# Minibinder variants against a Mesorhizobium DUF3768 protein

Target, a DUF3768 domain-containing protein from unclassified Mesorhizobium (possibly one domain of it): MEAKLTGHGAGQQGSTVSKKGKTMTNQKPDMLFGEVHDISRALDGTVIKTRSLNDDLRIHRLGGSIVITSGISALGPSTVRDIISAITAFDGFTSENDPYGEHDCAVMTVSEMKIIWKIDYYDLSRRYHSPGPSDRNVTSRVMTIMRAGEY

Starting minibinder, 69 residues: MKIIEAIRIALEGPGNAEDYYRALALLLNLRRPHISDPTESDGLQWFKASPEELRRELRKFYFLLKQIE

In silico complex, binder last:
Amino acid sequence: MEAKLTGHGAGQQGSTVSKKGKTMTNQKPDMLFGEVHDISRALDGTVIKTRSLNDDLRIHRLGGSIVITSGISALGPSTVRDIISAITAFDGFTSENDPYGEHDCAVMTVSEMKIIWKIDYYDLSRRYHSPGPSDRNVTSRVMTIMRAGEY
Amino acid sequence: MKIIEAIRIALEGPGNAEDYYRALALLLNLRRPHISDPTESDGLQWFKASPEELRRELRKFYFLLKQIE
């Protein structure tokens, strides 16, 4: 039996409202991403938007649905809560495990179990891959949590 | 790992969408037990995807599987 944990009961998508508050501030280097405004639009604006939407779902449960597999559900509600909390807290993205910088999936160990979570980008009918994963108006985002052996 | 080798072979191939689609469909069919809605079939999900989108997703699987080793 698959159980669905949804992130769309939370009112509005607050994360998209304050993009300007983001201040990664390692000092915006002029050479690589000089004026962030210009370079982001030219090079990686799609990735930055996609990452932000994925983080909103993973961290704040906004803008998408969360689904667990039967292997995760069978662990019981207390363990499922621990897994979801660990996913919310995860910060181990590297260029090797997240080569596109989207923050869309990871392998983690929680209470000595290897689990995987992965966000898929569907179109609004949830039938096809999204025509624009960085655009929340055309994307239905679904995070699936599974045991590593189910992957 | 046989699955990871199959993914690597598809990624090193000629780069056409059919090869990428077949690799993804095979891989995702092995992992689809958590999705039972017919409209969310893994094969249907990628039916309209471009070769670049298919390759990108397949490459993500490759790196993910490398972490499980």
């Amino acid at each position: 039996m698959e159980a669905k944990l949804t992130g769309h009961g939370a009112g509005q998508q607050g994360s998209t409202v304050s993009k300007k508050g983001k201040t990664m501030t390692n000092q915006k280097p002029d050479m690589l991403f000089g004026e962030v405004h210009d370079i982001s639009r030219a090079l990686d604006g799609t990735v930055i938007k996609t990452r932000s939407l994925n983080d909103d779902l993973r961290i704040h449960r906004l803008g998408g649905s969360i689904v667990i597999t039967s292997g995760i559900s069978a662990l019981g509600p207390s363990t499922v809560r621990d897994i979801i909390s660990a996913i919310t807290a995860f910060d181990g993205f590297t260029s090797e495990n997240d080569p596109y910088g989207e923050h869309d999936c990871a392998v983690m160990t929680v209470s000595e179990m290897k689990i995987i979570w992965k966000i898929d980008y569907y179109d609004l009918s949830r039938r096809y891959h999204s025509p624009g994963p960085s655009d929340r108006n055309v994307t239905s985002r679904v995070m699936t949590i599974m045991r590593a052996g189910e992957y | 790992m046989k699955i990871i080798e199959a993914i690597r072979i598809a990624l090193e191939g000629p780069g056409n969408a059919e090869d990428y689609y077949r690799a993804l469909a095979l891989l995702l069919n092995l992992r689809r037990p958590h999705i039972s809605d017919p409209t969310e079939s893994d094969g249907l999900q990628w039916f309209k995807a471009s070769p670049e989108e298919l390759r990108r997703e397949l490459r993500k699987f490759y790196f993910l599987l490398k972490q499980i080793e």

The site spans target strands and loops, mixing tyrosines (Y100, Y122, Y128, Y151) with acids (E102, D104, D120) and a nonpolar patch around V107 and I116. Binder helix 4 lies across it, while a binder loop meets target R127 through H129. All structures and binding changes here are computed from predicted interfaces, not measured. Each variant is built on the template, the best design so far.

## 1. W46S

Binder loop residue W46 rests against target H129. Binding under W46S is predicted to be impaired. The model cannot place this variant confidently, but serine is probably too small to replace the indole's packing. W46 stays.

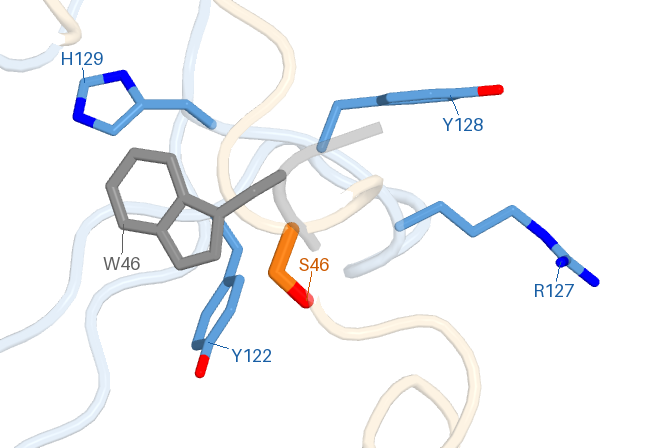
W46S near target Y122 and R127–H129, with the old side chain gray, the new one orange and target residues blue. These views use one predicted model apiece and draw its polar contacts as dashes; the text goes by what most predictions agree on, which may be fewer bonds.

## 2. Q45R

Binder Q45, in the same loop, touches target Y122 and H129 and forms backbone hydrogen bonds with R127 and H129. With Q45R, predicted binding improves.

In a shifted pose, arginine keeps the H129 backbone bond, loses the R127 one, touches Y128 and forms a salt bridge with target D120. That charge pair likely outweighs the nearness of positive target K118. Q45R enters the template.

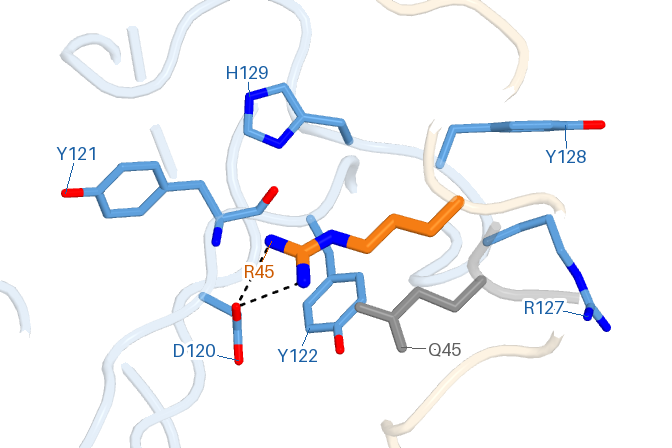
Q45R with target D120–Y122 and R127–H129.

## 3. E57Q

On binder helix 4, E57 forms a salt bridge with target K118 but lies close to negative D120. The computed binding call for E57Q is a gain.

The pose adjusts: Q57 lies against target H129, and binder R45 and E53 gain hydrogen bonds to that histidine. Relieving repulsion with a similarly sized, neutral side chain seems worth the lost bridge. E57Q is carried forward.

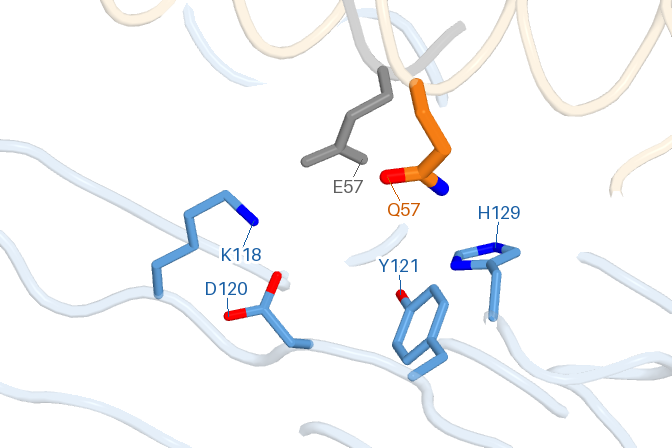
E57Q with target K118, D120, Y121 and H129.

## 4. R45F

Binder R45 pairs with target D120, touches Y122 and hydrogen-bonds to H129. The R45F variant is predicted to bind the target worse.

The ring contacts target Y122 and R127–H129, and the backbone bond survives. The shifted pose even adds a salt bridge from binder K48 to target D123, but this apparently cannot replace arginine's bridge and extra hydrogen bond. R45 stays.

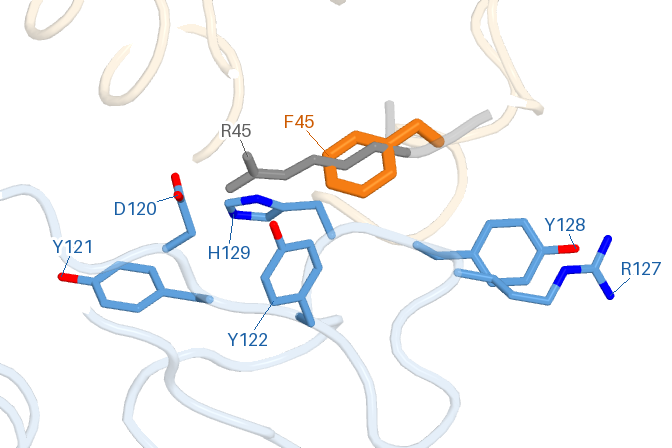
R45F with target D120–Y122 and R127–H129.

## 5. R56A

Binder R56, on helix 4, leans on target Y100 and forms a salt bridge with E102. Per the model, R56A probably lowers affinity.

Alanine still touches Y100 but cannot pair with E102, a likely cause. The binder also moves, losing its E53 hydrogen bond and Q57 contact with target H129. The template keeps R56.

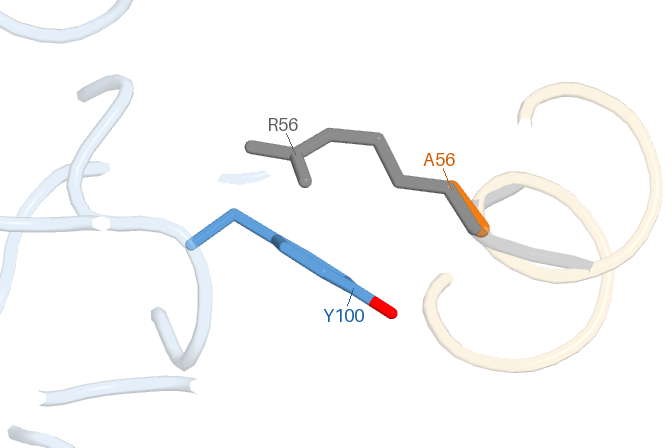
R56A beside target Y100, with the old binder laid onto the new pose.

## 6. R45D

This substitution reverses the charge of binder R45, the partner of target D120. Binding under R45D is predicted to be severely impaired. No reliable pose emerges; an acid facing D120 would presumably turn attraction into repulsion. The template is unchanged.

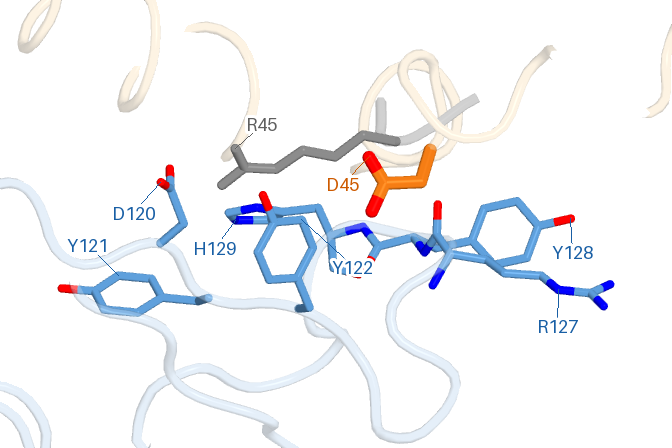
R45D laid onto the earlier design's pose, with target D120–Y122 and R127–H129.

## 7. R32P and P38A

Binder R32, on helix 2, touches target Y151, while P38, on helix 3, has no consistent target contact. With R32P and P38A, modelled binding weakens.

In the altered pose, P32 meets target M146, A38 makes no steady contact, and binder R45 loses a hydrogen bond to H129. Proline may distort helix 2, but the two effects cannot be separated. Neither substitution is kept.

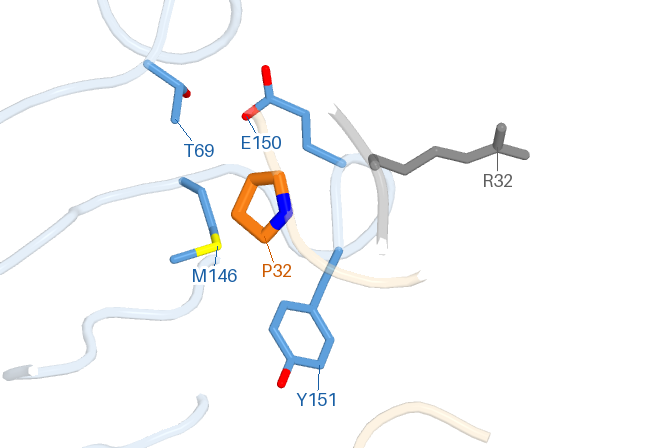
R32P with target T69, M146, E150 and Y151, the old binder laid onto the new pose.

## 8. Q57Y

Binder Q57 sits against target H129. The computed binding call for Q57Y is a large loss.

Tyrosine only grazes target K118 and D120, and the binder shifts, breaking its E53 hydrogen bond to H129. The ring may be too bulky here, so neutrality alone seems insufficient. Q57 stays.

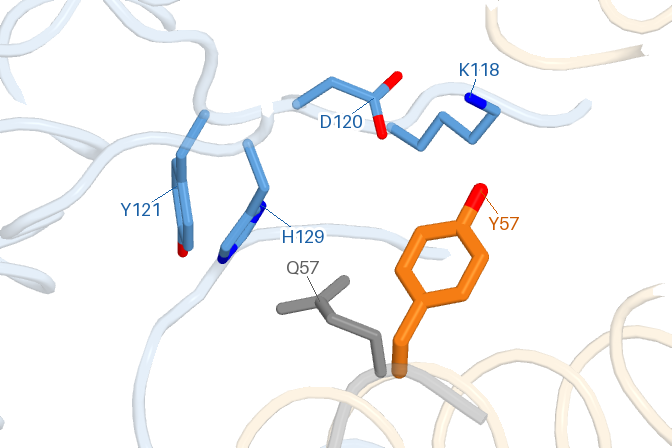
Q57Y with target K118, D120, Y121 and H129.

## 9. H34Y

Binder H34, on helix 2, touches target E150 and Y151 and hydrogen-bonds to the E150 backbone. The H34Y variant is predicted to bind about as well.

The pose changes, leaving tyrosine just brushing target T69, which suggests the histidine's contacts contribute little. The template keeps H34.

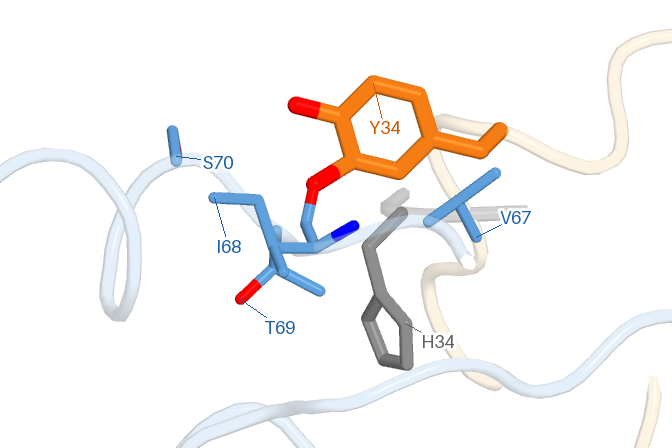
H34Y with target V67–S70, the old binder laid onto the new pose.

## 10. L44A and R59V

Binder loop residue L44 skims target R127 and Y128. On helix 4, R59 contacts target P99 and Y100, hydrogen-bonding to the latter. Per the model, L44A with R59V probably leaves affinity about the same.

A44 skims the same residues, and V59 keeps the packing without the hydrogen bond, while a shift trades contacts elsewhere. Neither original side chain appears essential, though opposing effects could cancel. The pair is not adopted.

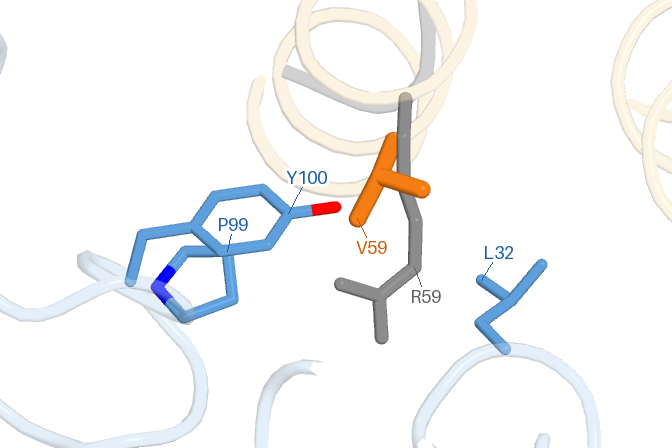
R59V with target L32, P99 and Y100.

## 11. R45P

Binder R45 engages target D120, Y122 and H129, using both side chain and backbone. Binding under R45P is predicted to be strongly impaired.

The binder repositions, and proline retains only the backbone bond to H129. Losing the salt bridge and packing is the likely cost, perhaps compounded by a constrained loop. R45 remains.

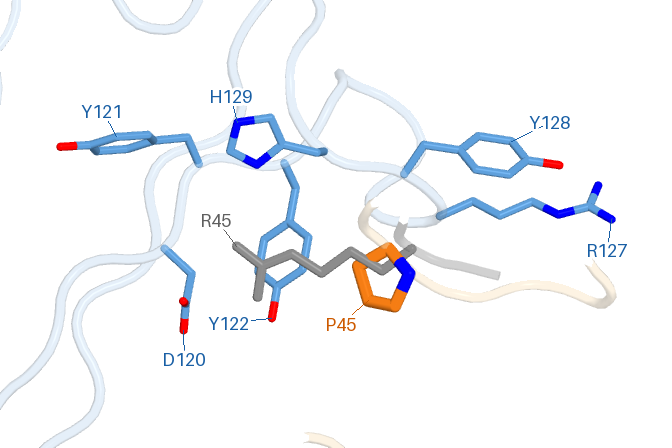
R45P with target D120–Y122 and R127–H129.

## 12. H34F

Phenylalanine replaces binder H34, which contacts target E150 and Y151. With H34F, predicted binding holds steady.

After a pose shift, the ring lies against target T69 and Y151. As with tyrosine, the hydrogen bond to E150 looks dispensable. The template stays as it is.

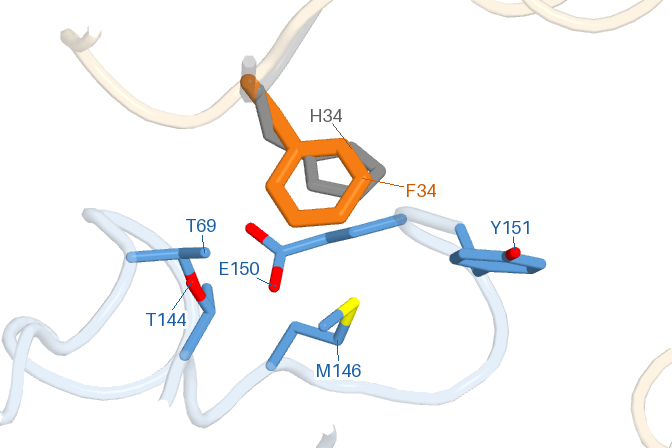
H34F with target T69, T144, M146, E150 and Y151.

## 13. R56P

Binder R56 links helix 4 to target Y100 and E102. The computed binding call for R56P is a large loss.

The variant has no dependable placement. Like alanine, proline removes the charge, but it also lacks the backbone NH used in helical hydrogen bonds, which may explain the greater damage. R56 remains.

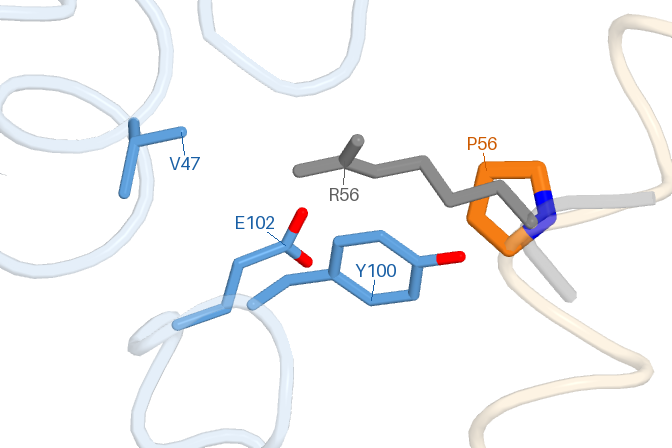
R56P laid onto the earlier design's pose, with target V47, Y100 and E102.

## 14. F61S

Binder F61, on helix 4, presses against target K118 and Y151. The F61S variant is predicted to bind the target better.

Serine exchanges that packing for a hydrogen bond to Y151. A small hydroxyl may suit this partly polar spot better than a large hydrophobic ring. F61S joins the template.

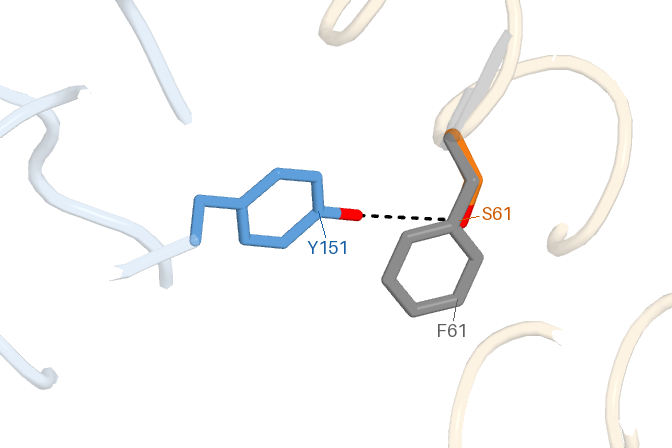
F61S beside target Y151, with the old binder laid onto the new pose.

## 15. L11Y

Binder L11, on helix 1, touches target L32. Per the model, L11Y probably lowers affinity.

Tyrosine finds no lasting contact, and hydrogen bonds from binder T39 and R59 to target R126 and Y100, respectively, disappear as the pose moves. The larger ring may disturb how the binder sits. L11 stays.

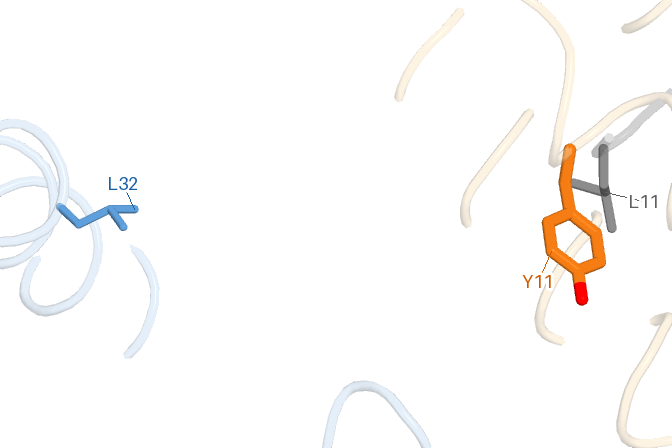
L11Y beside target L32.

## 16. L30N and P33A

Binder L30 and P33 lie on helix 2, neither in steady contact with the target. Binding under L30N and P33A is predicted to be improved.

N30 makes only glancing contact with target Y151, and A33 has no stable partner. The contacts do not explain the gain, and neither substitution can be credited alone. Both are kept.

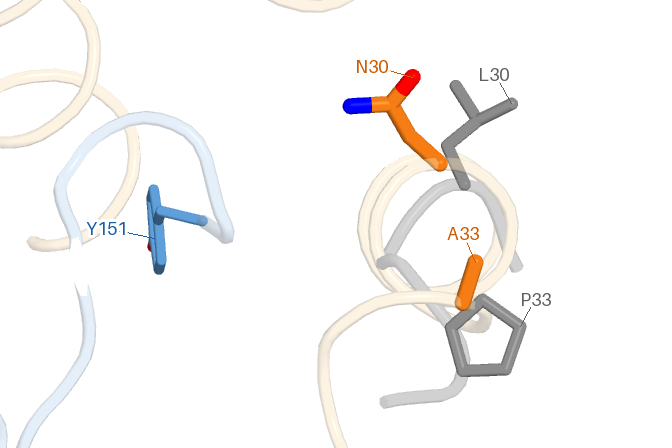
L30N and P33A with target Y151.

## The resulting design

The best design carries L30N, P33A, Q45R, E57Q and F61S. It has a confidently modelled interface and is predicted to bind far better than the start.

Final sequence: MKIIEAIRIALEGPGNAEDYYRALALLLNNRRAHISDPTESDGLRWFKASPEELRRQLRKSYFLLKQIE

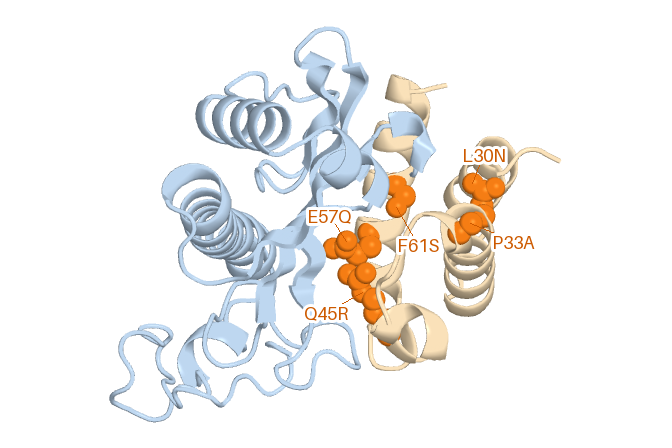
The whole final complex, target pale blue and binder pale orange, with side chains that differ from the start as orange spheres.

## What this target wants

In the binder loop, the predictions favor arginine at 45, reaching target D120, and tryptophan at 46, against H129. On helix 4 they favor arginine at 56 for target E102, neutral glutamine at 57, and a small hydrogen-bonding residue at 61 for target Y151. They also favor N30 and A33 together, for unclear reasons.

Binder K60 pairs with target E102 and D104, while L64, L65 and I68 together cover target V107, I116 and Y151, though these positions are untested. Binder position 34 tolerates other aromatics, and 44 and 59 jointly accept smaller residues.

The predictions argue against losing the positive charge at 45 or 56, especially to proline or, at 45, an acid. They also disfavor serine at 46, an acid or tyrosine at 57, tyrosine at 11, and R32P combined with P38A.